An exposed β-strand offers a partner backbone hydrogen bonds, but water offers the strand the same, so a binder generally has to bury some nonpolar surface as well. This site on phosphoglycerate mutase from Parenemella sanctibonifatiensis poses that problem, with a strand lying beside a patch of small and aliphatic side chains. All structures and binding effects described here are computed, and none has been tested by experiment.

The target sequence is: MAVSFVRTLILLRHGKSSWTADTNDSDRPLASRGRLDAHNAGRSIKRHRLNPDLVVCSPTQRSKDTWECVADAGLEPQAVAYSTSVEHGPASELARDLVSTPGMVRCLMMVGHTPTMRDLIDQLARPDGDNPAWRKLGDRFPTGAFAVLTFDGGWEEWVGPTGQLALFEAPGRAAVTG

The starting minibinder, of 69 residues, is: MSKYEVAFDAKFRLNELLGAPSKIVNIKQEENAIVYIRDPMGDLWTIEVDMETLEILKVVIEPGKKRRR

The two are predicted to dock like this:
């Protein structure tokens, strides 16, 4: 049987945040544009049938707001956890943590920040100049954008840049698949 | 064993006890894992688990906010 045991990793950068003079960085909520972009990302994730089993979300307010907007599209994960590892962690540590993801998790979403998320793509996905998703990603990962990485095997086998960047979607652009 | 593996183990053991699915709503880790699980009745289970042995060290159950206050 060829039921794919593909592991899927969704990396979602928080939406555009609001600034006020008196707001600590970690407490900045999403701006209206950020909420719109997050809702659109959630609808796109649902359309691609990429419902996460586990969500690891940065504890910053803008990340939590982003997850709430995305979840409103009808995503029903079995678990949500909040961790500074997706906010500040070196990508290498996060990649090592990925190996220990429970095997029954088919789809993992991380809601967090650059440069960690951009660096993690480089550590996990095979570079491919002919892949439209790689070309769309380029050197940018704007707020509200998400990347989808896939690997044909278990989480514990996903070491090094051996996966595929299957999709990169940024606000205001059509999805590109590789 | 990662805190996520410990948390999912606790969730599945709780599901078996309840006869119904539950949802992990947070995971914290210090020396032990602390797993926060919402059951189908809306109650919050806080389960402390030994990271080495997977033994349940403490369970606290709090009524969900959808229940009568």
């Amino acid at each position: 049987m060829a039921v794919s045991f593909v592991r899927t990793l969704i990396l979602l950068r928080h939406g555009k945040s609001s600034w006020t003079a008196d707001t600590n960085d970690s407490d900045r909520p999403l701006a209206s544009r950020g909420r719109l972009d997050a809702h659109n990302a959630g609808r796109s994730i649902k359309r691609h049938r990429l419902n996460p089993d586990l969500v690891v979300c940065s504890p910053t307010q803008r990340s939590k707001d982003t997850w709430e907007c995305v979840a409103d599209a009808g995503l029903e994960p079995q678990a949500v956890a909040y961790s500074t590892s997706v906010e500040h962690g070196p990508a290498s540590e996060l990649a090592r943590d990925l190996v220990s993801t429970p095997g029954m998790v088919r789809c993992l979403m991380m809601v967090g920040h650059t440069p960690t998320m951009r660096d993690l793509i480089d550590q996990l996905a095979r570079p491919d100049g002919d892949n439209p998703a790689w070309r769309k990603l380029g050197d940018r990962f704007p707020t509200g954008a998400f990347a989808v990485l896939t690997f044909d095997g278990g989480w514990e086998e996903w070491v090094g840049p051996t996966g595929q960047l299957a999709l990169f979607e940024a606000p205001g652009r059509a999805a590109v698949t590789g | 064993m990662s805190k996520y593996e410990v948390a999912f183990d606790a969730k599945f053991r709780l599901n078996e006890l309840l006869g119904a699915p539950s949802k992990i709503v947070n995971i914290k880790q210090e020396e032990n894992a602390i797993v926060y699980i919402r059951d189908p009745m809306g109650d919050l289970w806080t389960i402390e688990v030994d990271m080495e042995t997977l033994e349940i060290l403490k369970v606290v159950i709090e009524p969900g906010k959808k229940r009568r206050r």

The binder's first strand pairs with target Gln78 and Val80, while its first helix covers target Leu54, Val56, Ala79, Pro102, Met104 and Val105. Each candidate is made from the best design so far, called the parent, and all mutations are in the binder.

The first candidate combines the loop mutations S2Y and S22E. Ser2 hydrogen-bonds to the backbone of target Ser100, while Ser22 has no steady contact. Predicted binding is weaker than the parent's. The candidate cannot be placed reliably; losing the serine hydrogen bond may matter, but neither mutation is isolated.

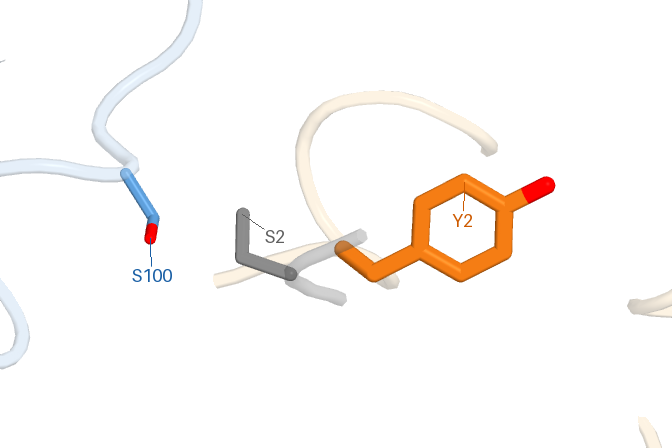
S2Y beside target Ser100, with the old side chain gray, the new one orange and the target blue. Dashes in these pictures mark polar contacts in a single prediction; the text goes by what most predictions agree on, which may be fewer bonds.

F8Y, V25I and N26W come together. Helical Phe8 rests on target Ala79, Pro102, Met104 and Val105; on the strand, Val25 grazes target Val80 and Tyr82, and Asn26 hydrogen-bonds to both backbones. The modelled association deteriorates. No dependable pose emerges, perhaps because the added hydroxyl or the bulky indole fits poorly.

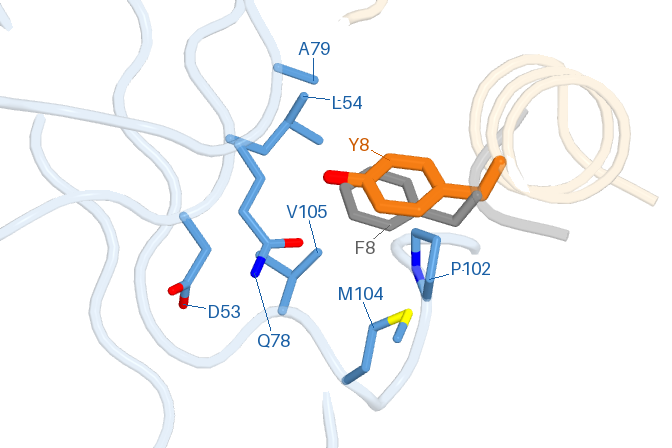
F8Y among target residues including Ala79, Pro102, Met104 and Val105.

K23R changes a first-strand lysine that brushes target Pro77 and Gln78, and I61V a fourth-strand residue without steady target contact. The pair enhances predicted affinity, and this candidate becomes the parent. Arg23 touches the same residues just as lightly and Val61 gains nothing, so the contacts do not explain the improvement.

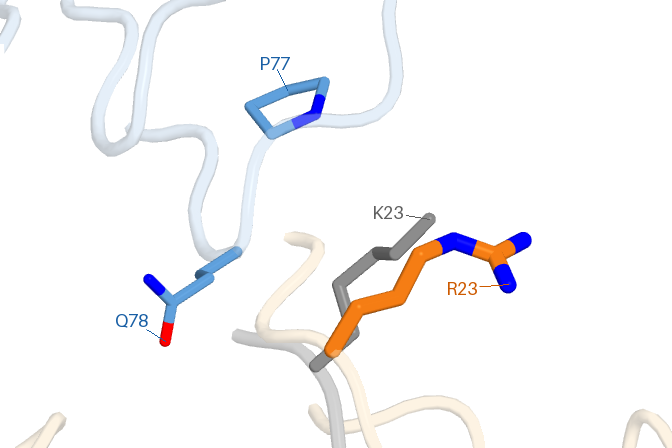
K23R beside target Pro77 and Gln78.

N15D replaces a first-helix amide that makes no lasting contact with the target. Computed binding improves, and the mutation is kept. Asp15 also stays off the interface, so any benefit of its negative charge is presumably indirect.

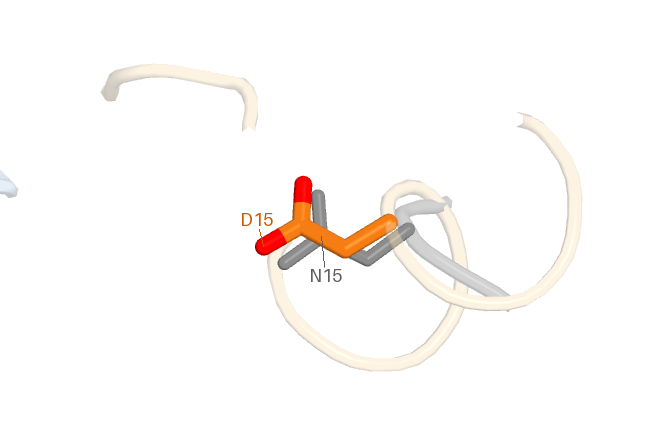
N15D, with no target residue near enough to draw.

K11L alters a helical lysine that lies against target Gln78. This candidate is predicted to engage the target less tightly than the parent does, and Lys11 stays. Leu11 scarcely reaches that glutamine, suggesting that a long, flexible side chain suits this polar neighbour better than a branched hydrocarbon.

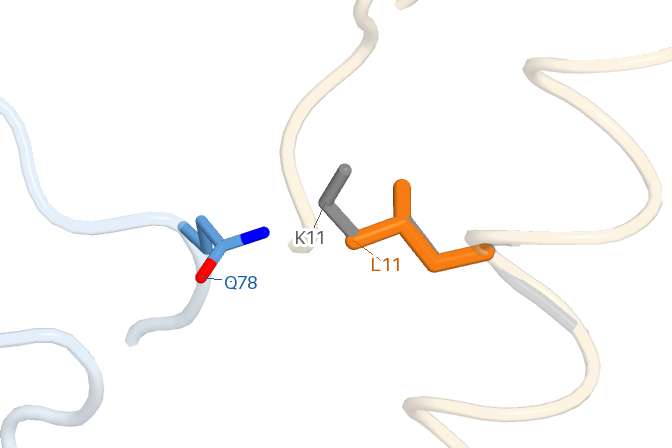
K11L beside target Gln78.

E5S shortens a helical glutamate that rests on target Pro102. The resulting binder is expected to stick better than the parent, which it replaces. Ser5 only skims target Ser100 and Pro102; removing a charge from beside a nonpolar ring may be worth more than the lost packing.

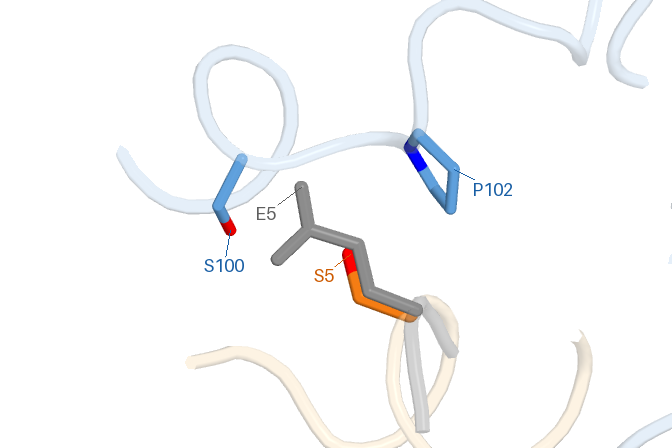
E5S beside target Ser100 and Pro102.

The next candidate carries Y4T, K11N and I24Q. Helical Tyr4 covers target Leu54, Val56 and Pro102, and Lys11 meets target Gln78. Ile24 pairs its backbone with target Gln78 and Val80 and sits on target Ala79. Predicted binding is far weaker than the parent's. Placement becomes uncertain, plausibly because smaller or more polar groups cover the hydrophobic patch poorly.

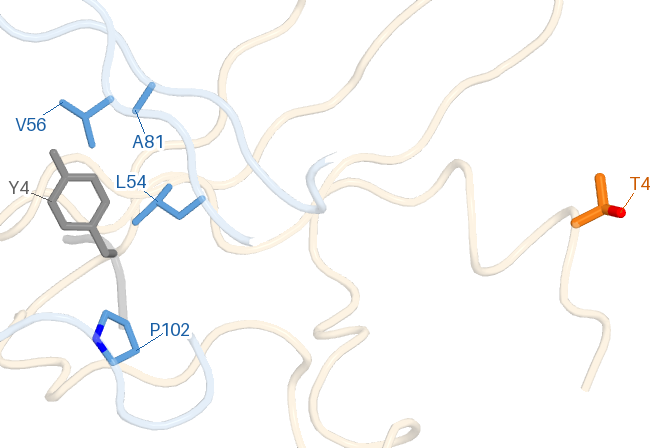
Y4T, overlaid on the parent's pose, with target Leu54, Val56, Ala81 and Pro102.

K3I and L18N change first-helix residues that have no steady target contact. With them, the modelled association deteriorates sharply. Neither new residue engages the target, so the contacts give no explanation, although a disturbed helix is possible.

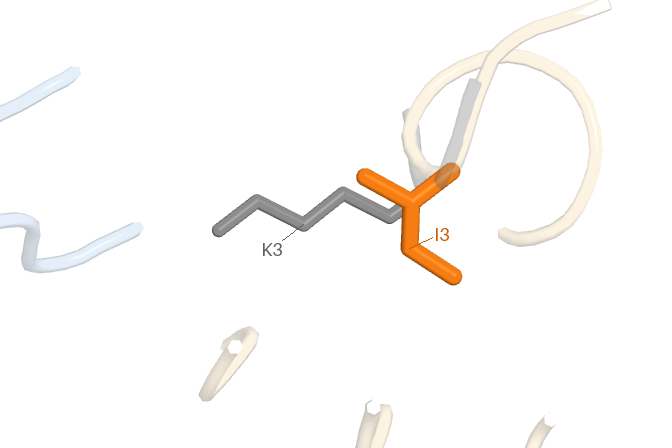
K3I, with no target residue near enough to draw.

S5M, K11H and N26I are made together. Ser5 lightly touches target Ser100 and Pro102, Lys11 meets target Gln78, and Asn26, still paired with target Val80, now rests against target Tyr82. The combination greatly reduces predicted affinity. With no trustworthy pose, the loss cannot be traced to a particular contact.

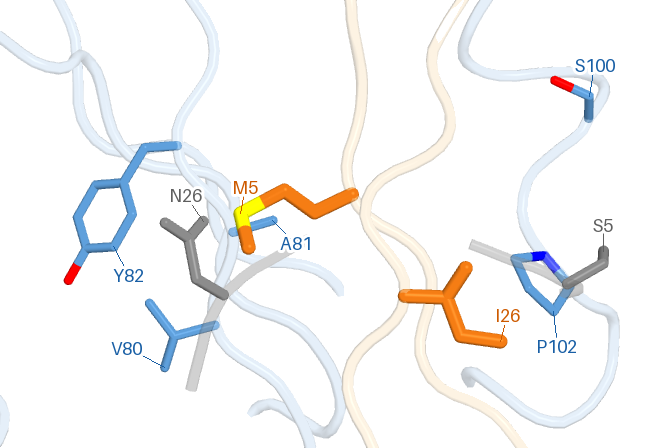
N26I and S5M, overlaid on the parent's pose, with target Val80, Ala81, Tyr82, Ser100 and Pro102.

F12M replaces a helical aromatic residue lying on target Met104. Computed binding worsens, so Phe12 is retained. Met12 meets the same partner, which suggests that a rigid ring makes the better contact, as aromatic faces often do with methionine sulfur.

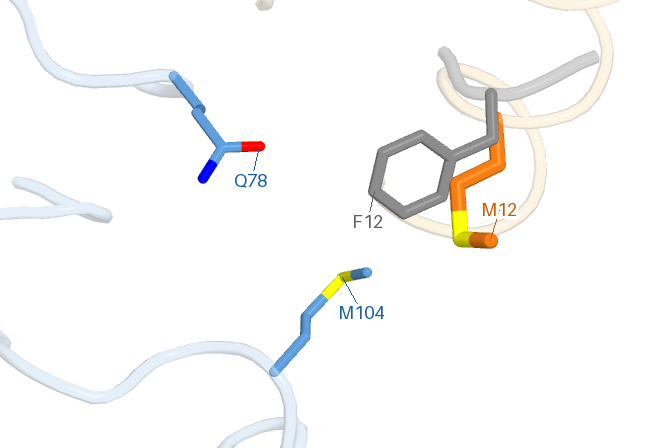
F12M beside target Gln78 and Met104.

L17K in the first helix, V60T in the fourth strand and R68K in the tail all alter residues lacking steady target contact. This candidate is predicted to engage the target more tightly than the parent, and all three are carried forward. The new residues likewise remain off the interface, leaving the gain unexplained.

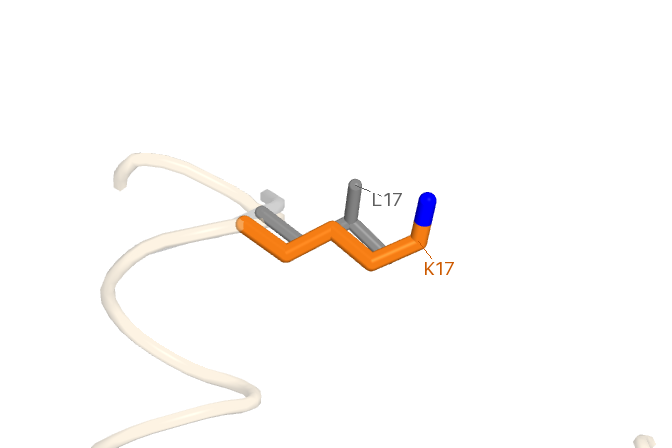
L17K, with no target residue near enough to draw.

N26W now appears alone, replacing the asparagine that pairs with target Val80 and leans on target Tyr82. This binder is expected to stick far worse than the parent. It finds no well-defined position; tryptophan could form the same backbone bond, so its bulk or the loss of the amide is the likelier cause.

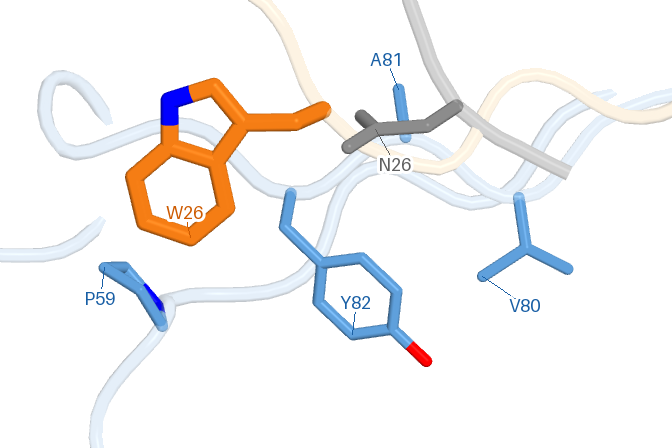
N26W beside target Pro59, Val80, Ala81 and Tyr82.

I24M changes the strand residue that bonds to target Gln78 and Val80 and covers target Ala79. Predicted binding is far weaker than that of the parent. The binding mode is unresolved. Methionine is also hydrophobic, so isoleucine's compact, strand-favoring β-branched shape probably matters.

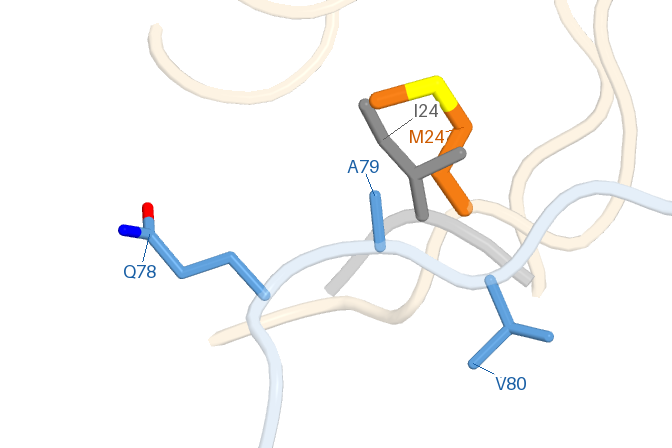
I24M beside target Gln78, Ala79 and Val80.

Another candidate joins F8Y, F12A and N26R. In this parent Phe8 contacts target Leu54, Gln78, Ala79, Met104 and Val105, Phe12 meets target Met104, and Asn26 meets target Val80 and Tyr82. The modelled association deteriorates severely. No pose is convincing; a buried hydroxyl, a missing ring and a long charged side chain could each contribute.

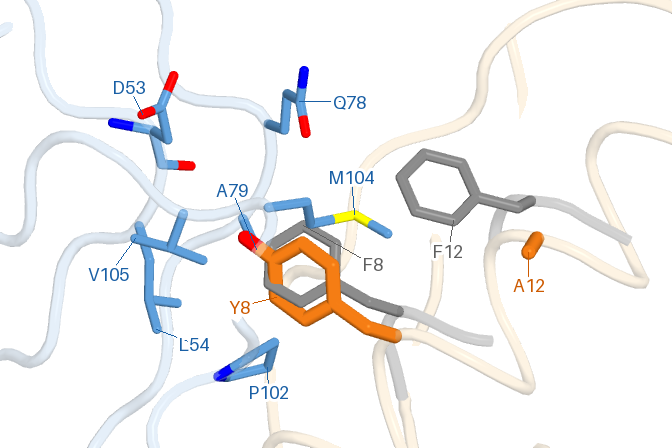
F8Y and F12A among target residues including Leu54, Ala79, Met104 and Val105.

S2P, F8I and N26F alter the serine bonded to target Ser100, the ring between target Leu54 and Met104, and the asparagine against target Tyr82. Together they greatly reduce predicted affinity. The complex is poorly defined, possibly because a hydrogen-bond donor and the central ring disappear while the strand gains bulk.

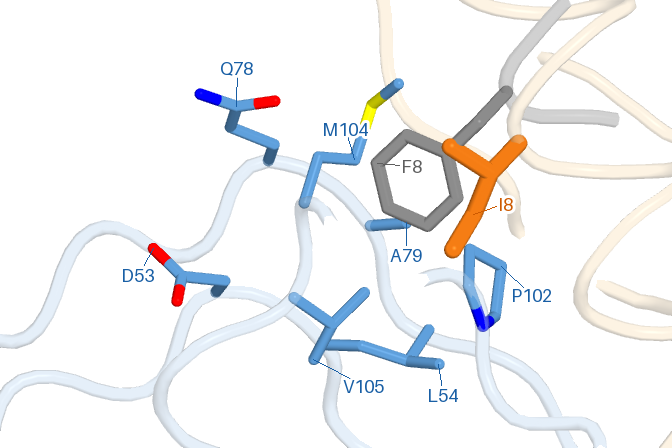
F8I among target residues including Leu54, Ala79, Met104 and Val105.

Y4L, I24S and V25A replace the tyrosine over target Leu54, Val56 and Pro102, the isoleucine on target Ala79, and the valine brushing target Val80 and Tyr82. Computed binding worsens greatly, and the parent stands. The candidate has no reliable placement, consistent with smaller side chains burying less surface and supporting the strand less well.

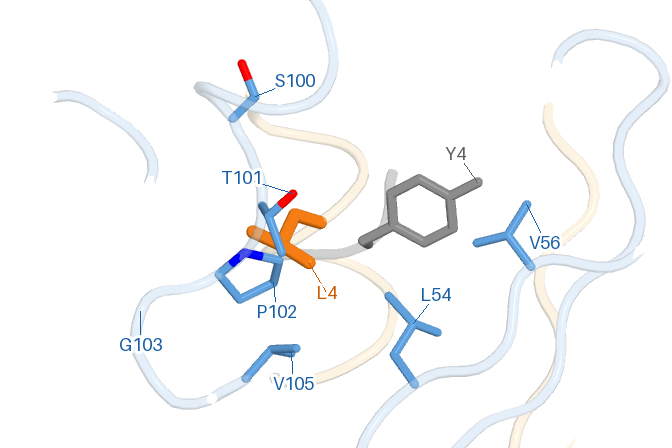
Y4L, overlaid on the parent's pose, with target residues including Leu54, Val56 and Pro102.

The best design overall carries E5S, N15D, L17K, K23R, V60T, I61V and R68K. It is predicted to bind far better than the starting design, with a confidently modelled interface.

Its sequence is: MSKYSVAFDAKFRLDEKLGAPSRIVNIKQEENAIVYIRDPMGDLWTIEVDMETLEILKVTVEPGKKRKR

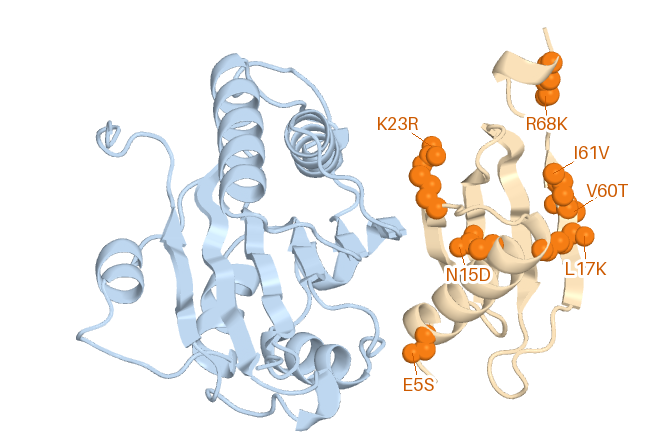
The final complex, with the target pale blue, the binder pale orange and side chains that differ from the start as orange spheres.

The predictions favor a binder that pairs a strand with target Gln78 and Val80 and lays aromatic rings over the neighbouring hydrophobic patch. On the binder's strand they favor β-branched Ile24 over methionine and compact, polar Asn26 over tryptophan, while Ile27, never varied, covers target Ala81. On its helix they favor Phe12 against target Met104 and long Lys11 against target Gln78. Binder Tyr4 and Phe8 cover most of the patch, and Ser2 bonds to target Ser100; every candidate changing these fares worse, though always alongside other mutations.

At the rim, the predictions prefer small, neutral serine to glutamate at binder position 5, and the remaining gains come from positions with little or no target contact, although such positions are not automatically safe to change. They argue against removing the helix's rings, adding bulk at position 26, or giving up the isoleucine at position 24.